Side-chain requirements for a nanobody against ribosomal protein bS20

The surface covered by the binder lies on two neighbouring parts of the target: a short, glycine-containing turn with its flanking helices, and the end of the last helix with the tail that follows it. The target is small ribosomal subunit protein bS20 from Planctomycetota, and the binder is a 122-residue nanobody. All structures and outcomes described here are computational predictions, untested by experiment.

Target sequence: MPNTESAKKRVRQSAERNARNLWRKRRLKSDTGDFAKAIIGGDPVVAAAEMRKAARTLDKIAATGTIHKNTAARKKSRMAAKLATLTKAK

Starting nanobody: QVQLQESGGGLVQAGGSLRLSCAASGRTDSINVVGWFRQAPGKEREFVAAVSWSGGSSYNADSVKGRFTISRDNAKNTVSLQMNSLKPEDTAVYYCAARDKQSKVSGNWDYWGQGTQVTVSS

Structure prediction before any mutation:
Amino acid sequence: MPNTESAKKRVRQSAERNARNLWRKRRLKSDTGDFAKAIIGGDPVVAAAEMRKAARTLDKIAATGTIHKNTAARKKSRMAAKLATLTKAK
Amino acid sequence: QVQLQESGGGLVQAGGSLRLSCAASGRTDSINVVGWFRQAPGKEREFVAAVSWSGGSSYNADSVKGRFTISRDNAKNTVSLQMNSLKPEDTAVYYCAARDKQSKVSGNWDYWGQGTQVTVSS
């Protein structure tokens, strides 16, 4: 029946989508780890660059529907707050 | 130890431009980041911009994004702040500051200049 090839295509497309989502989640964990290391290092220029990298990954993950855009916005806001601690006059 | 000295402050009309310079001397090989802060009368000192000492990467506060450009010249041990489209609210004492590579305190700026006055009139 013609539907057997359509069913095989759907399974393949679902598996490919899942693999890309897992790869993106692993990339986000790496990016947020790099940002955390930059915060510990205390360099606001490096931390800002790492925050931008993580923000791009968050936007891509939110665009796939894997996370809600409000979740991505909250995570970006938390990173911005941590970055602000490096630019206070002490 | 590192010494920082600002120059280039002055009086300028709104919409005008001004270029601040920060000369670093002493053990400048120990510098990680150089930045500018400013303090208006009655307000807390606030961050303006920073640049990596070794690279060209920079970071600006939102209040000056698109108007101010920070850059460095390692051959001259100087950092400059180009200020365009100046507004009266930019009136403040501008301080150069630097973070030591070995600083252990998060958010700490180890070296400070004495400040240069910028006054923007309407």

Numbering is sequential along each chain and follows no antibody scheme. Initially, binder Y59 in CDR2 rests against target V45, A48, L83 and T87. In CDR3, R99 hydrogen-bonds to the target backbone at G41 and G42, while W109 lies against target P44 and bonds to the backbone of L86. Framework residues F37, R45, F47 and W112 together cover target T87 to A89. Mutations always refer to the binder, and each variant is made from, and compared with, the best design so far, termed the parent.

1. The variant evaluated is V33K/Y59N/G107M, and it is predicted to bind far more loosely than the parent. No reliable pose emerges. Asparagine probably cannot cover the largely nonpolar patch beneath Y59, but the mutations also put long side chains at two marginal contacts, position 33 by the target's turn and position 107 by its tail.

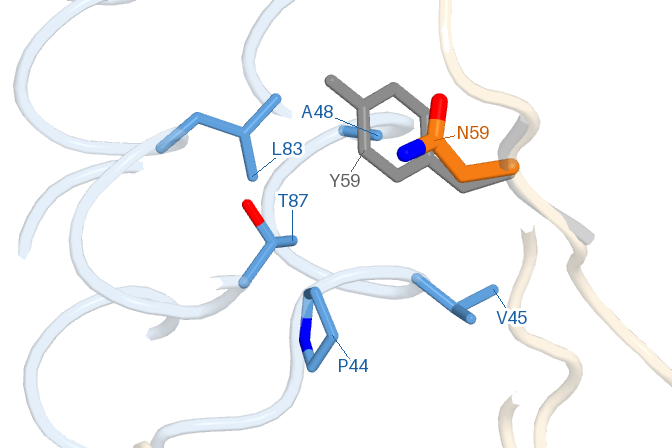
Y59N laid onto the parent's pose, with the old side chain gray, the new one orange, and target P44, V45, A48, L83 and T87 blue. Throughout, dashed lines are the polar contacts of just the one model drawn; the text goes by what most predictions agree on, which may be fewer bonds.

2. S58T/Y59P/G107S is flagged for a possible large loss of predicted affinity. The Y59 contacts and the slight contact of S58 with target V45 give way to an uncertain placement. Proline removes the aromatic ring and may distort the strand, although its effect cannot be separated from the other two.

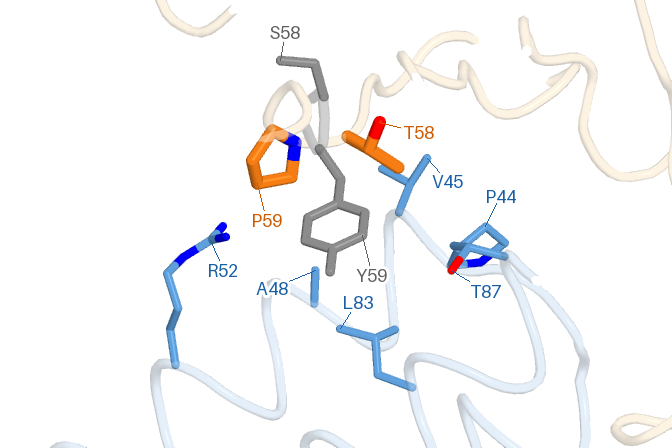
Y59P and S58T beside target V45, A48, R52, L83 and T87.

3. The model indicates that S52N/N108Y leaves the strength of the interface about unchanged. In CDR2, N52 settles against target V45, and in CDR3, Y108 against target K90, both of which the original residues only graze. The closer contacts bring no evident benefit, and the parent is retained.

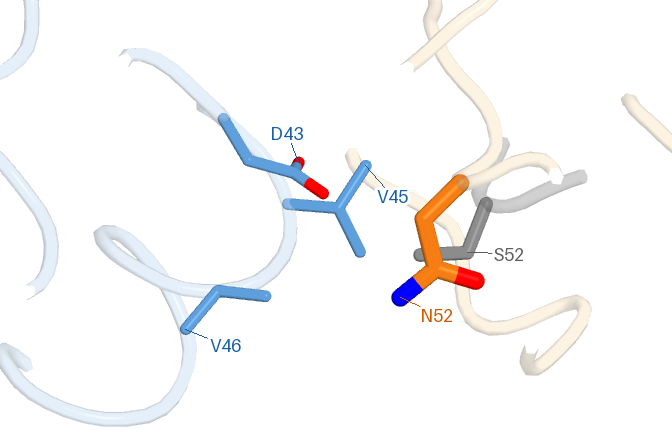
S52N with target D43, V45 and V46.

4. For the S57H/Y59D/R99V variant, predicted binding deteriorates sharply. The binder cannot be placed with confidence. S57 only skirts target V45, but aspartate at 59 would bring charge to a nonpolar patch, and valine cannot reproduce the hydrogen bonds from R99 to the target's turn. Either could be costly.

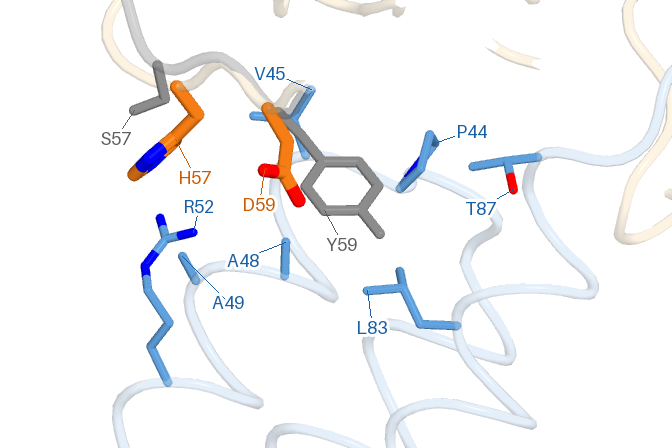
Y59D and S57H superimposed on the parent's pose, near target V45, A48, R52 and L83.

5. Variant S52Y/R99Y behaves in the model as a severely compromised binder. It adopts no dependable pose. Tyrosine may crowd the space between position 52 and target D43 and V45, and at 99 it lacks the multiple donors with which arginine can engage the backbone of target G41 and G42.

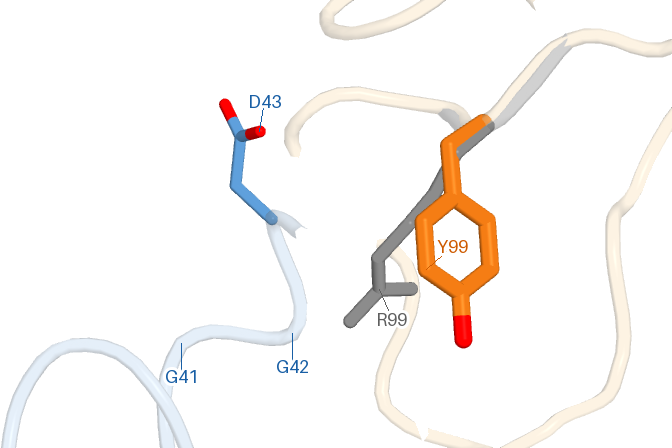
R99Y laid onto the parent's pose, beside target G41, G42 and D43.

6. With A50H/S57L/G107T, the resulting nanobody is expected to bind far more loosely than the parent. A50 and S57 originally sit at the edge of target V45, and G107 lies close to target T85, L86, K88 and K90. The variant's pose is unresolved, perhaps because these sites have little room for larger residues.

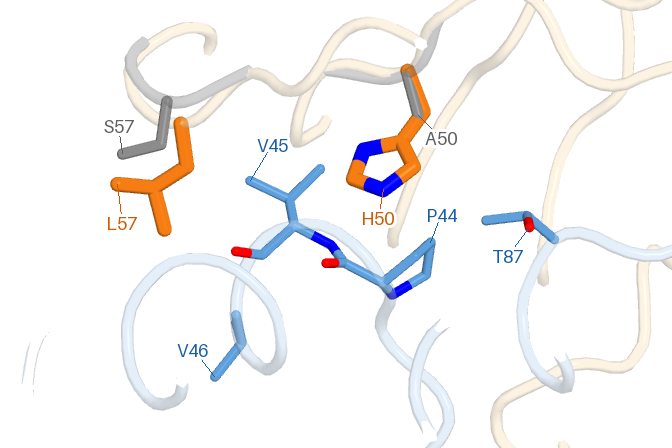
A50H and S57L on the parent's pose, with target P44, V45, V46 and T87.

7. The prediction for V33L/Y59F/R99K flags a possible steep fall in affinity. Although each mutation is conservative, no convincing complex forms. Leucine adds bulk near target D43 to V45, phenylalanine drops a hydroxyl, and lysine lacks the planar donor group that R99 offers to the turn. Which difference matters is undetermined.

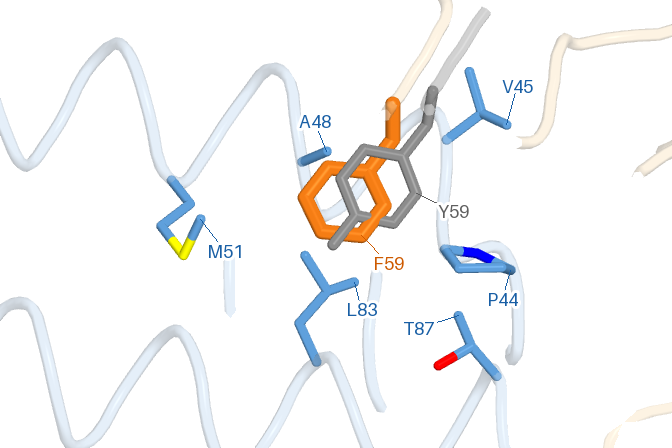
Y59F among target P44, V45, A48, M51, L83 and T87.

8. According to the model, V51A/S58L/S106G weakens the interface. In the parent, V51 and S58 scarcely reach target V45, and S106 bonds through its backbone to target K90. The variant has no trustworthy pose. Glycine could make the same bond, so these contacts do not explain the loss, though a more flexible CDR3 might.

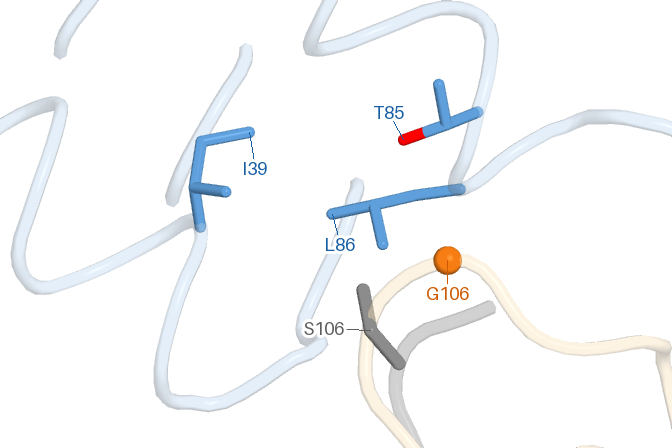
S106G with target I39, T85 and L86.

9. For Y59L/S106I, modelled binding probably improves, and this variant becomes the parent. L59 keeps target V45 and A48 and exchanges L83 and T87 for P44, consistent with an aliphatic side chain also suiting this patch. I106 preserves the backbone bond to target K90, and binder S52 gains a hydrogen bond to target D43. Neither mutation can be credited alone.

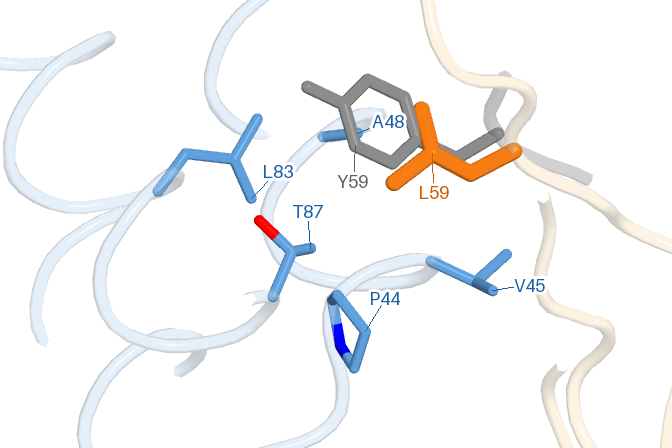
Y59L with target P44, V45, A48, L83 and T87.

10. Variant N32I/L59Y is computed to be roughly equivalent to the parent, which is kept. Y59 recovers its original contacts, while I32 in CDR1, like the asparagine before it, only brushes the target's turn. Unless the two mutations offset each other, tyrosine and leucine appear to serve similarly at 59.

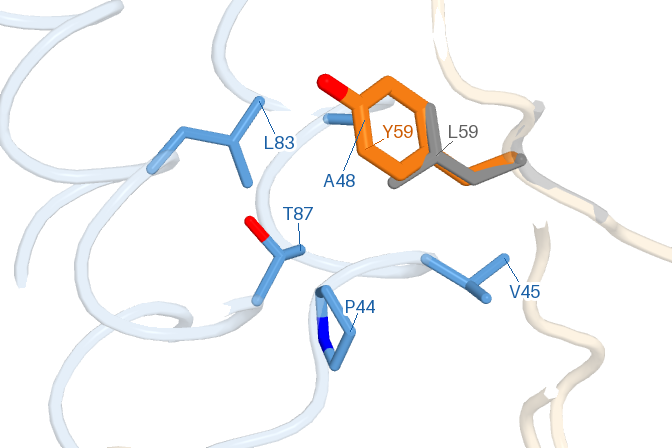
L59Y facing target P44, V45, A48, L83 and T87.

11. Evaluation of S57V/S58M/G107F gives a far looser predicted binder than the parent. Light contacts with target V45 and the tail are replaced by an ill-defined pose. Every replacement of G107 has accompanied a large loss, suggesting a need for glycine's small size or backbone freedom, though none was made alone.

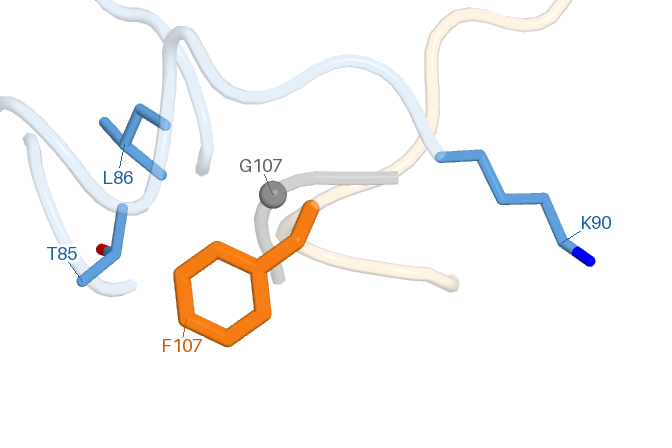
G107F beside target T85, L86 and K90.

12. N32L/L59Y/Q102N is flagged for a possible gain in predicted affinity and is carried forward. L32 now lies against target D43, which asparagine hardly reached, and Y59 contacts target V45, A48 and L83. Position 102 makes no persistent contact before or after. The contrast with variant 10 points to leucine's shape at 32, an indirect effect of N102 on CDR3, or both.

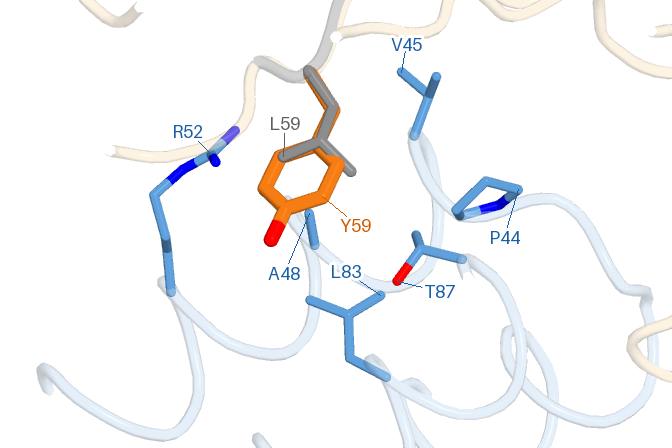
L59Y with target V45, A48, R52, L83 and T87.

13. The model finds that S52N/G55S/N108R strengthens the interface, making this the new parent. N52 keeps serine's hydrogen bond to target D43 and adds contact with V45. R108 lies along target K90, presumably through the aliphatic portions of these like-charged residues, and binder I106 now reaches target I40. Position 55 still has no lasting contact. Since S52N also appears in the neutral variant 3, any benefit from it may depend on context.

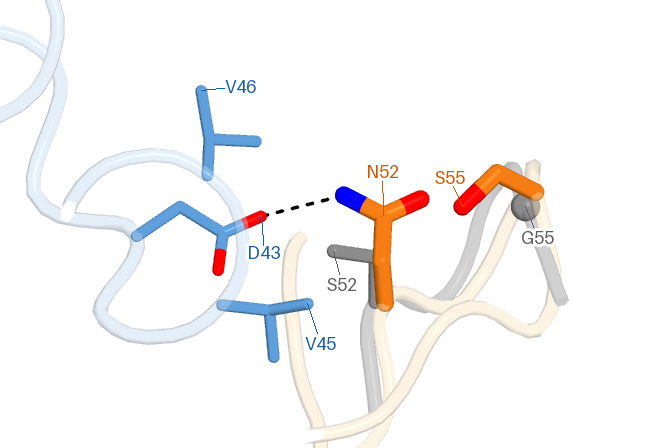
S52N and G55S with target D43, V45 and V46.

14. For the S58W/W109I variant, binding is expected to deteriorate greatly. Position 58 remains peripheral to target V45. I109 retains the main-chain bond to target K90 but loses tryptophan's contact with P44 and its bonds to the backbone of L86 and K88. Binder V33, R99 and R108 also lose contacts, with target D43, L86 and K90 respectively. The indole may therefore organize its surroundings, although S58W could contribute.

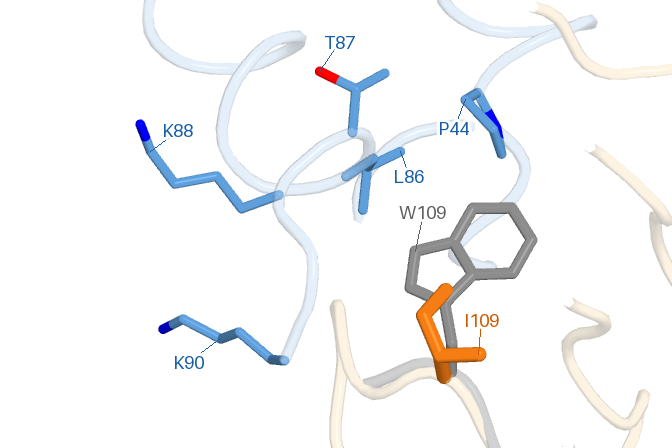
W109I with target P44, L86, T87, K88 and K90.

15. Variant V33M/I106G/R108Q is modelled as a much poorer binder. In the parent, V33 meets target D43 and P44, I106 meets I40, and R108 meets K90, whereas the variant has no settled placement. Crowding at the turn, loss of a nonpolar contact and a shorter reach toward the tail are all plausible causes.

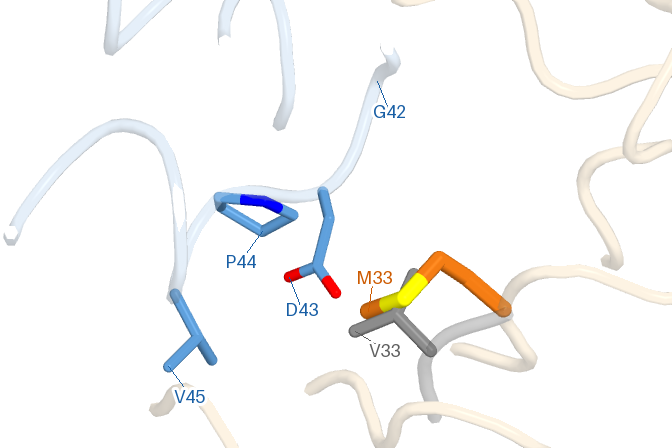
V33M beside target G42, D43, P44 and V45.

16. When L32G/N52V/S57L is evaluated, predicted binding is far looser than the parent's. No credible pose is found. Glycine removes the side chain resting on target D43, and valine cannot replace the hydrogen bond from N52, so the hold on D43 may be doubly weakened. S57L, near target V45, also occurs in variant 6 and may share responsibility.

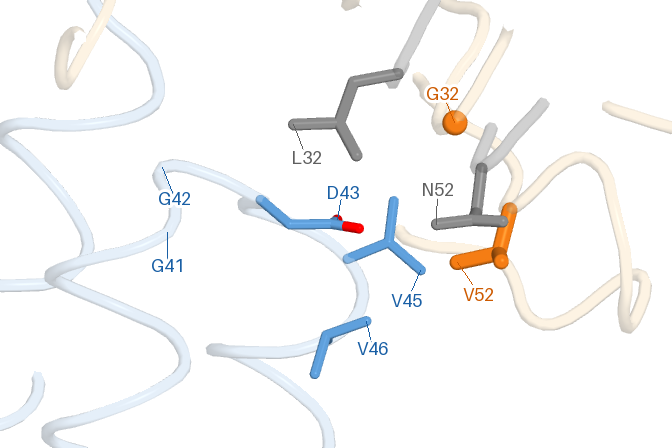
N52V and L32G with target G41, G42, D43, V45 and V46.

17. V51K/W109Y raises a flag for a possible large drop in computed affinity. K51, like valine, only grazes target V45. Y109 makes just glancing contact with target P44, L86 and K90, without tryptophan's hydrogen bonds. Binder F37 also loses target T87 and K88, and R99 its bond to L86. A smaller aromatic ring seems unable to bridge P44 and the tail, though lysine at 51 could separately disturb the fold.

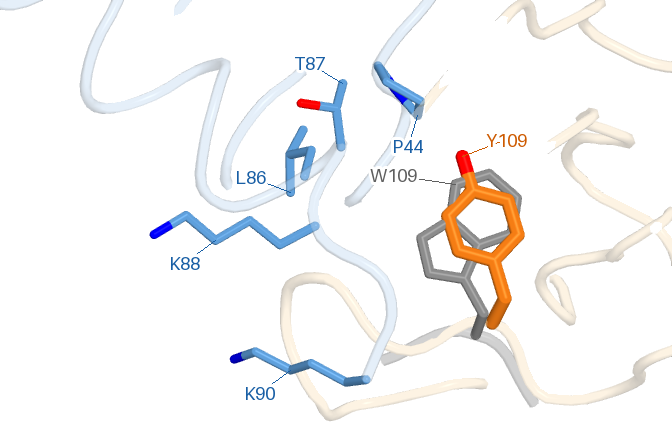
W109Y with target P44, L86, T87, K88 and K90.

The best design overall is variant 13, which differs from the start by N32L/S52N/G55S/Q102N/S106I/N108R. It is predicted to bind far better than the starting nanobody, with moderate confidence in the modelled interface.

Final sequence: QVQLQESGGGLVQAGGSLRLSCAASGRTDSILVVGWFRQAPGKEREFVAAVNWSSGSSYNADSVKGRFTISRDNAKNTVSLQMNSLKPEDTAVYYCAARDKNSKVIGRWDYWGQGTQVTVSS

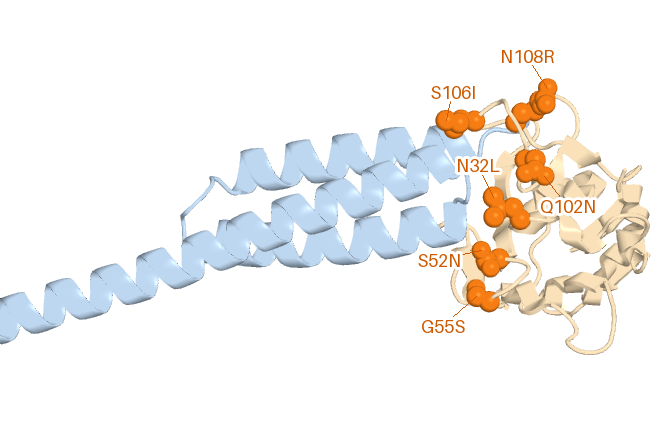
The final complex, with the target pale blue, the binder pale orange and the side chains that differ from the start as orange spheres.

Taken together, the predictions favor a binder that holds both the target's turn and its tail, with many of its hydrogen bonds directed at the backbone. Tryptophan at binder position 109 and arginine at 99 link these two regions, while F37, R45, F47 and W112 cover target T87 to A89. The patch around target V45 and A48 suits tyrosine or leucine at 59. Target D43 is best accommodated by leucine at 32, valine at 33 and a small hydrogen-bonding residue, serine or asparagine, at 52. Isoleucine at 106 and arginine at 108 extend the packing to target I40 and K90.

The predictions disfavor replacing W109, R99 or V33, even with similar residues, as well as enlarging G107, S57 or S58, placing glycine at 106, or putting asparagine, aspartate or proline at 59. Because every variant combines mutations, these preferences remain inferences from the contacts and from recurring patterns.